# Minibinder mutations against a Mycobacteriaceae oxidoreductase

Target oxidoreductase sequence: MSDSQSDPTSDDPIDDVAPGDIIVVDRGDGDRPYKVVHKASSDAGFLVTFEDDDAETFQLDLAAGTCVTRSLESKWESAQSPTPHSDGTASD

Starting minibinder sequence: MSKKKKSLKELIKELNKITEEILKVIDEAVEAMDEEKFEKDLDELKDKAQELVDESGDEELEEDYESMMDFAYYIFDKKLEKKLKQ

A model of the two together, with the target as the first chain:
């Protein structure tokens, strides 16, 4: 069933997002992936700092519990272990 | 524990303003290609952030502050590297 989007994604609350995760955001030019480089508490919930390929940064202030689309393109960072998938078929 | 001076909300807001100022410090230092300027300007913001953290007495804000310093160095190094490639 994975098809047209080229990359798999999941919907997760911003509370579960960590630096290193890639979040897909539509800022007016269509969906684009941005890397999270910092997340801190804010008045609205979290102040999240993102980076693009040119190291340009921007911040979004997101309420706790806000669902975001997390790209699984960087699977190494979200499922990383010391032994990369060799003996550990620890389930998915 | 008394937290009547400033609300935690106000301290968080001020700390988040410092994060924005850090981004400006990074851009200025990268443009000047001057790591000493970055460290000097960042140190001033570090002092401001430390005062806010100390006033709060809040361990979560202390963690936010420490990670803020780490992200500042990460972004500075990455932007400087990209500028050198251009």
């Amino acid at each position: 069933m994975s098809d047209s989007q080229s990359d798999p994604t999941s919907d997760d609350p911003i509370d579960d997002v960590a630096p290193g995760d890639i979040i897909v955001v539509d800022r007016g030019d269509g969906d684009r992936p941005y890397k999270v480089v910092h997340k801190a508490s804010s008045d609205a919930g979290f102040l999240v700092t993102f980076e693009d390929d040119d190291a340009e940064t921007f911040q979004l202030d997101l309420a706790a519990g806000t669902c975001v689309t997390r790209s699984l393109e960087s699977k190494w960072e979200s499922a990383q272990s010391p032994t990369p998938h060799s003996d550990g078929t620890a389930s998915d | 524990m008394s937290k009547k001076k400033k609300s935690l909300k106000e301290l968080i807001k001020e700390l988040n303003k410092i994060t924005e100022e850090i981004l400006k410090v990074i851009d200025e230092a990268v443009e000047a290609m001057d790591e000493e300027k970055f460290e000097k300007d960042l140190d001033e913001l570090k002092d401001k952030a430390q005062e806010l953290v100390d006033e709060s007495g809040d361990e979560e804000l202390e963690e936010d502050y420490e990670s803020m310093m780490d992200f500042a160095y990460y972004i500075f190094d990455k932007k400087l590297e990209k500028k050198l490639k251009q």

All structures and changes in binding are computed predictions, untested by experiment.

## Helix 3 and the target's strands

Round 1 puts valine in place of Ile12, tyrosine in place of Phe71, histidine in place of Tyr74 and isoleucine in place of Lys78. On the target, the original residues touch Ser41/Ser42, His38/Thr49, Glu51 and Glu51/Ala55, respectively. Predicted binding is greatly reduced, and no reliable complex emerges. Losing the salt bridge to target Glu51 may contribute.

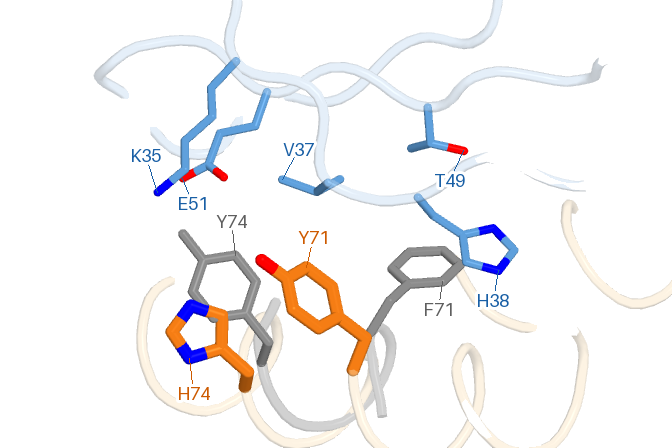
Binder Tyr71 and His74 overlaid on the earlier pose near target His38 and Glu51, with old side chains gray, new ones orange and target residues blue. In every panel, a dashed line is a polar contact in that particular model; some don't hold up in repeat predictions, and the text doesn't count them.

Round 2 pairs phenylalanine in place of Leu23, which touches target Gln59, with tyrosine in place of Phe71, beside target His38 and Thr49. The variant scores far below the starting design. Its placement is uncertain, so crowding by the larger side chains is only a possibility.

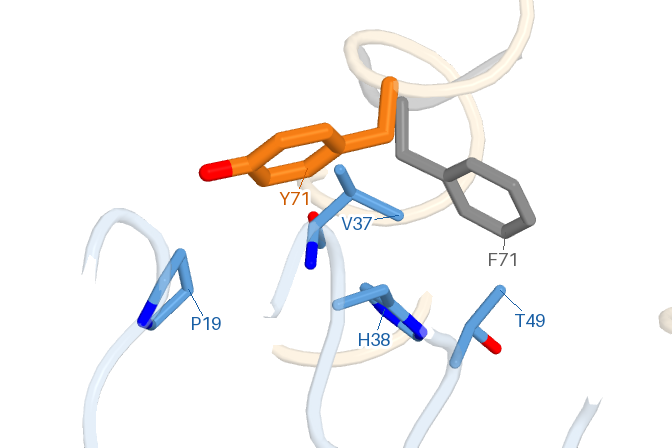
Binder Tyr71 overlaid on the earlier pose near target Val37, His38 and Thr49.

Round 3 tests histidine in place of Lys9, which salt-bridges target Asp43, and phenylalanine in place of Ile75, which rests on target Thr57. Predicted binding is reduced. The phenyl ring also reaches target Glu51 and Ala55, but the salt bridge becomes a hydrogen bond, and binder Tyr74 loses its hydrogen bond to target Glu51. These polar losses may outweigh the added packing.

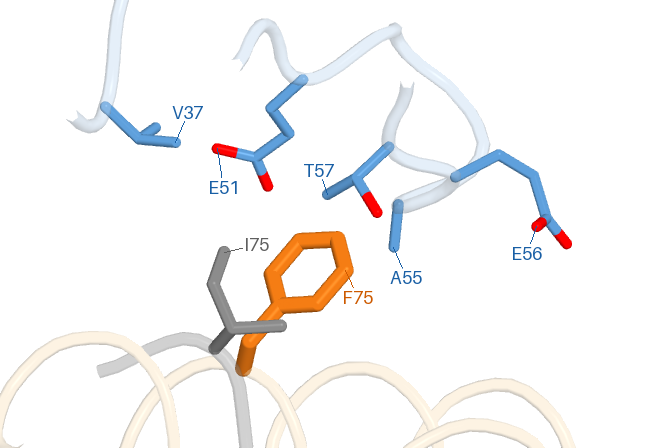
Phenylalanine in place of binder Ile75, near target Glu51, Ala55 and Thr57.

Round 4 introduces tyrosine in place of Glu20 and isoleucine in place of Leu23, both near target Gln59. It adds glutamate in place of Ser67, which hydrogen-bonds to target His38, and leucine in place of Ile75, on target Thr57. The calculation strongly disfavors the set and gives no dependable contacts to explain why.

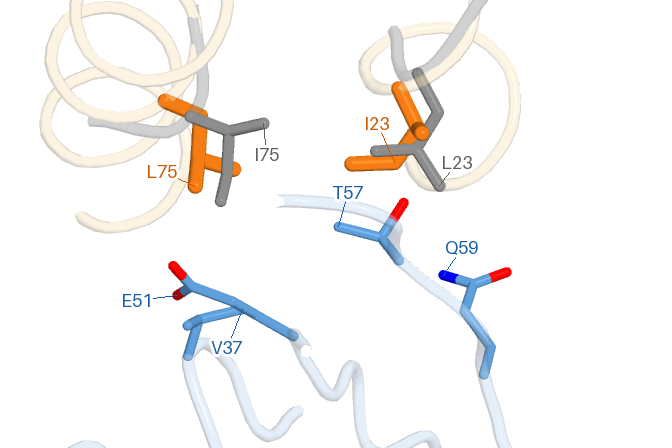
Binder Leu75 and Ile23 overlaid on the earlier pose near target Thr57 and Gln59.

## Around target Ser41 and Thr57

Round 5 puts leucine in place of Thr19, which grazes target Gln59, and leucine in place of Met33, a loop residue without steady contact. With them come asparagine in place of Asp64, which hydrogen-bonds to the target's Ser41 backbone, and arginine in place of Ile75, on target Thr57. This is a much poorer predicted binder, with no settled orientation. One possible cause is that an amide accepts hydrogen bonds less strongly than a carboxylate.

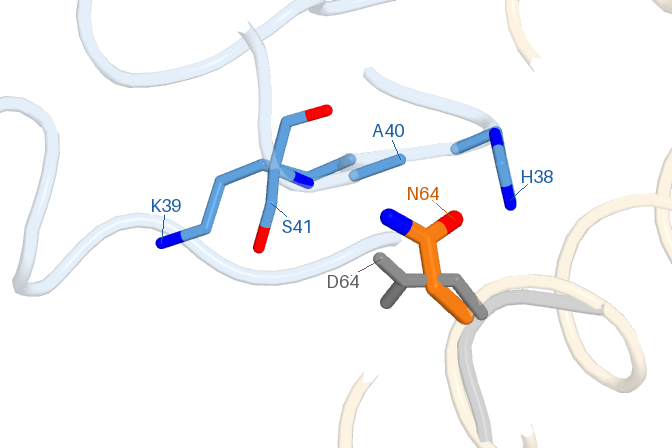
Binder Asn64 overlaid on the earlier pose near target Ala40 and Ser41.

Round 6 tries valine in place of Asn16, which touches target Leu47 and hydrogen-bonds to the target's Ser41 backbone, and histidine in place of Met68, which brushes target His38. Predicted binding falls sharply. The complex is uncertain, but valine's side chain cannot hydrogen-bond, which may matter.

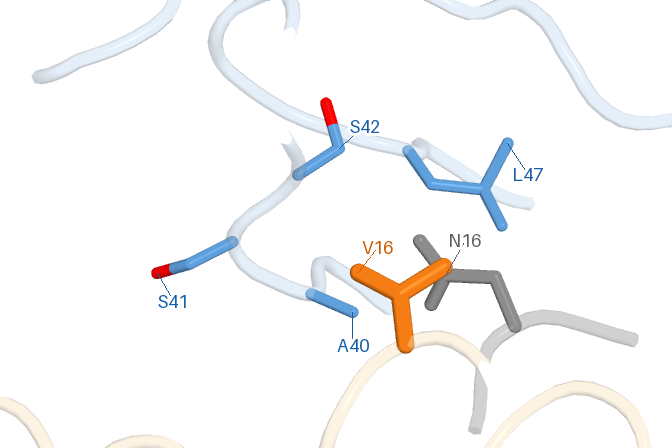
Valine in place of binder Asn16, near target Ser41 and Leu47.

Round 7 combines glutamine in place of Ile12, aspartate in place of Leu23, tyrosine in place of Met68 and phenylalanine in place of Tyr74. The originals meet target Ser41/Ser42, Gln59, His38 (lightly) and Glu51, respectively. The variant scores far below the current lead, still the starting design, and cannot be placed reliably. Polar groups at packing positions and the missing hydroxyl at 74 are both suspects.

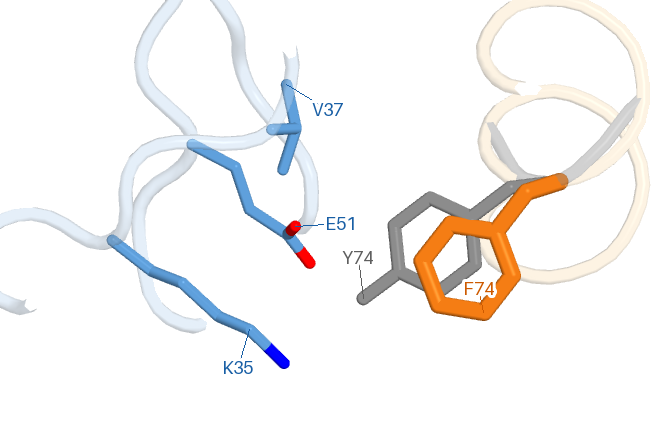
Binder Phe74 overlaid on the earlier pose near target Lys35, Val37 and Glu51.

Round 8 puts threonine in place of Glu60, which has no steady partner, and serine in place of Ile75, on target Thr57. Predicted binding is improved, and the variant becomes the current lead. Binder Thr60 and Ser75 only graze target Ser41 and Thr57, respectively. Binder Phe71 leaves target His38, binder Tyr74 loses its hydrogen bond to target Glu51, and binder Asp27 nears the like-charged target Glu56. These contacts do not explain the gain.

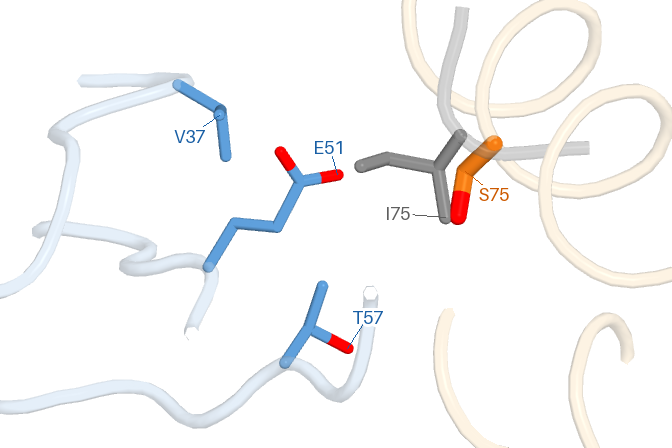
Serine in place of binder Ile75, near target Val37, Glu51 and Thr57.

## The patches at target Gln59 and Ala40

Round 9 tests lysine in place of Leu23, now nestled against target Thr49, Thr57 and Gln59, and glycine in place of Lys82, which touches target Asp54. The calculation strongly disfavors the pair, leaving the complex unresolved. A partly buried charge or a helix loosened by glycine could be responsible.

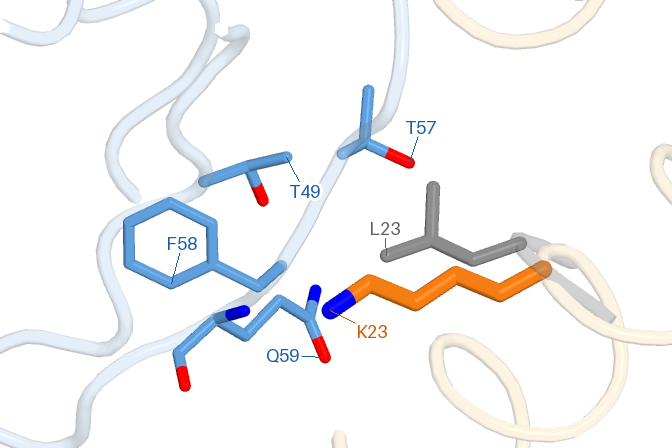
Binder Lys23 overlaid on the earlier pose near target Thr49, Thr57 and Gln59.

Round 10 puts arginine in place of Lys9 and valine in place of Lys78, the salt-bridge partners of target Asp43 and Glu51. It adds phenylalanine in place of Leu23, on the target's Gln59 patch, and proline in place of Leu61, which skims target Ser41. Predicted binding is greatly reduced, with no trustworthy geometry. Proline may distort helix 3, and valine cannot pair with a charge.

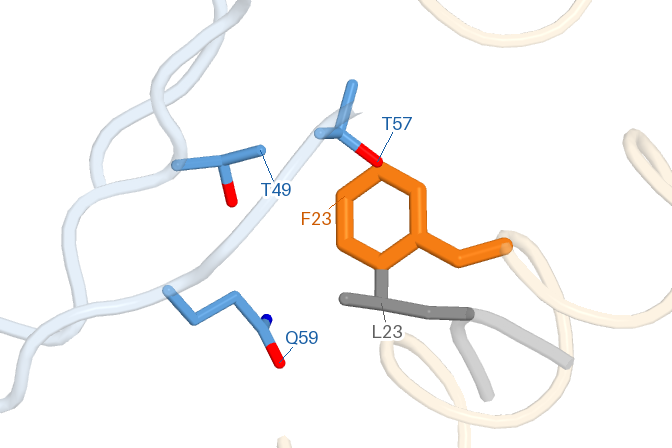
Phenylalanine in place of binder Leu23, near target Thr49, Thr57 and Gln59.

Round 11 introduces glutamate in place of Asp64, which contacts target His38, Ala40 and Ser41, and methionine in place of Phe71, now on target Val37 and Thr57. Tyrosine in place of Asp54 and lysine in place of Tyr65 alter binder positions without steady contacts. The variant scores above the current lead and replaces it. Binder Glu64 keeps hydrogen bonds to the backbone and side chain of target Ser41, while binder Met71 lies against target Val37 and His38. Binder Tyr74 gains hydrogen bonds to target Lys35 and Glu51. More flexible side chains may seat helix 3 better, though no mutation is isolated.

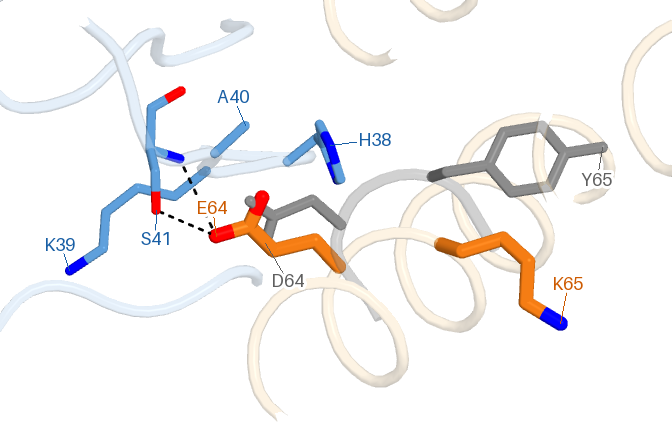
The new binder Glu64 and Lys65, with target His38, Ala40 and Ser41.

Round 12 puts lysine in place of Glu20, which barely reaches target Gln59. It also has valine in place of Ile22, aspartate in place of Lys46 and alanine in place of Lys85, all without steady contacts. The result is a better predicted binder, and all four mutations are carried forward. Binder Lys20 hydrogen-bonds to target Gln59, a plausible contribution. Target His38 gains packing from binder Met68 and a hydrogen bond with the binder's Glu64 backbone, but loses its bond to binder Ser67.

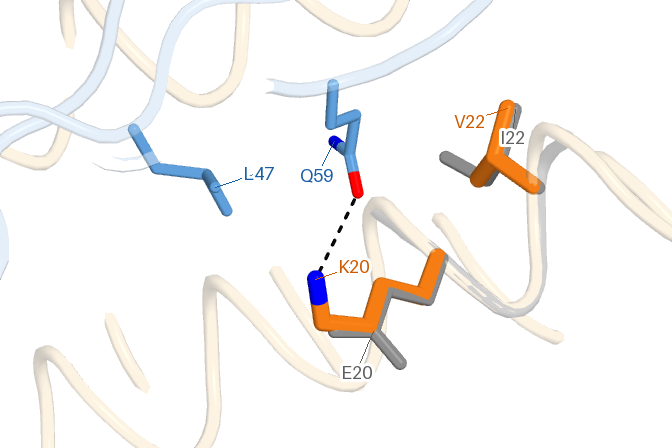
The new binder Lys20 and Val22 with target Leu47 and Gln59, the old binder overlaid on the new pose.

## Target His38 and the acidic patch at Glu51

Round 13 tries valine in place of Ile12, glutamine in place of Met68 and glycine in place of Lys78, whose target partners are Ser41, His38 and Glu51/Ala55. It adds glycine in place of Asp70, which has none. Predicted binding drops steeply, and the placement is unreliable. The glycines may destabilize helix 3, and one removes a salt bridge.

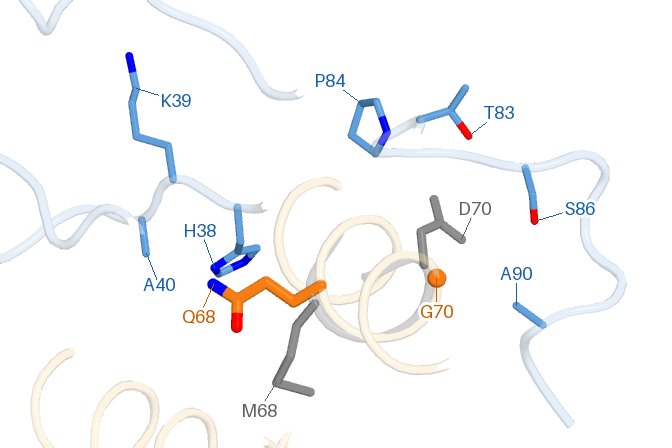
Binder Gln68 and Gly70 overlaid on the earlier pose near target His38, Lys39 and Ala40.

Round 14 puts phenylalanine in place of Tyr74 and arginine in place of Lys78, both partners of target Glu51. It adds glutamate in place of Lys82, which salt-bridges target Asp54, and asparagine in place of the noncontacting Tyr73. The variant scores below the current lead. Binder Arg78 preserves its salt bridge, but Phe74 and Glu82 disengage, and binder Lys20 and Lys79 lose their polar links to target Gln59 and Glu56. The missing hydroxyl and reversed charge probably suit this acidic patch poorly.

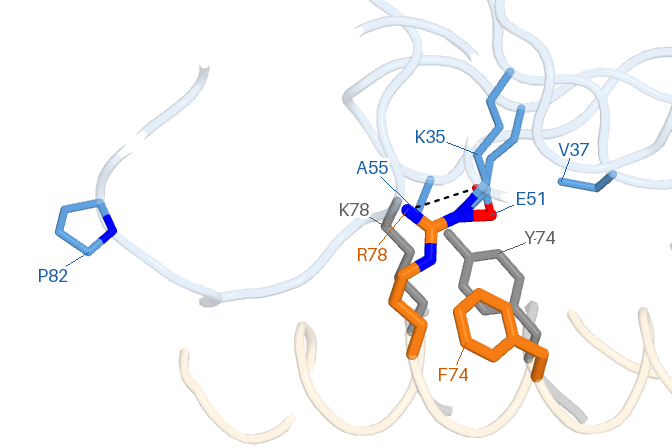
The new binder Arg78 and Phe74, with target Val37, Glu51 and Ala55.

Round 15 tests arginine in place of Lys13 and leucine in place of Lys78, which salt-bridge target Asp43 and Glu51. It adds leucine in place of Met71, on target Val37, His38 and Thr49, and phenylalanine in place of the noncontacting Tyr73. The calculation disfavors the combination. Binder Arg13 keeps its salt bridge, but Leu78 touches only target Ala55, and binder Leu71 no longer reaches target Thr49. Either loss could contribute.

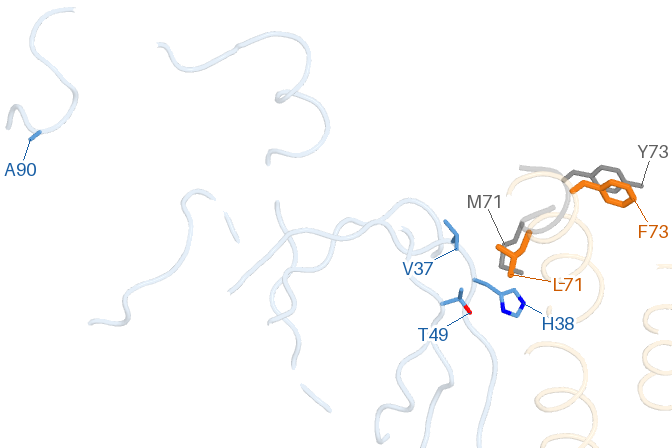
The new binder Leu71 and Phe73, with target Val37, His38 and Thr49.

Round 16 combines glutamine in place of Met68, tyrosine in place of Ser75 and asparagine in place of Lys78, which meet target His38, Thr57 (lightly) and Glu51/Ala55. It also puts methionine in place of the noncontacting Tyr73. Predicted binding is greatly reduced, without a credible complex. Lost charge at 78 or added bulk at 75 may be involved.

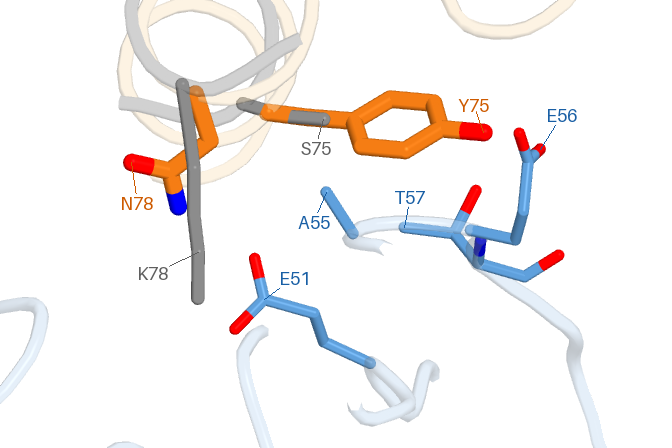
Binder Asn78 and Tyr75 overlaid on the earlier pose near target Glu51, Ala55 and Thr57.

## The whole interface

The best design comes from round 12, retains the mutations of rounds 8 and 11, and is a far better predicted binder than the start, with a confidently modelled interface.

Final sequence: MSKKKKSLKELIKELNKITKEVLKVIDEAVEAMDEEKFEKDLDELDDKAQELVYESGDETLEEEKESMMDMAYYSFDKKLEKKLAQ

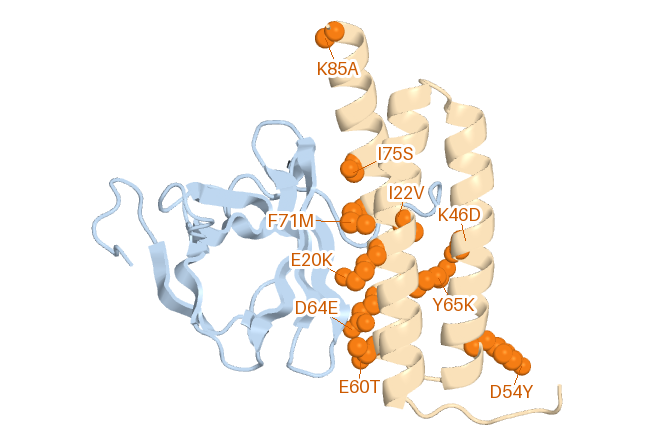
The final complex, with the target pale blue, the binder pale orange and side chains that differ from the start as orange spheres.

Because mutations always come in groups, preferences at single positions are inferences. On binder helix 1, the predictions favor hydrophobic Ile12 and Leu23 against target Ser41 and Thr49/Gln59. They also favor polar Lys13, Asn16 and Lys20 on this helix, facing target Asp43, the Ser41 backbone and Gln59.

On binder helix 3, they favor a carboxylate at 64 for target Ser41, flexible methionines at 68 and 71 around target His38, and a small serine at 75. Binder Tyr74 and Lys78 engage target Glu51, while binder Lys79 and Lys82 pair with target Glu56 and Asp54.

The predictions disfavor combinations that replace binder Asn16, Leu23 or Met68, remove the hydroxyl at 74 or the positive charge at 78 or 82, or put glycine or proline into helix 3.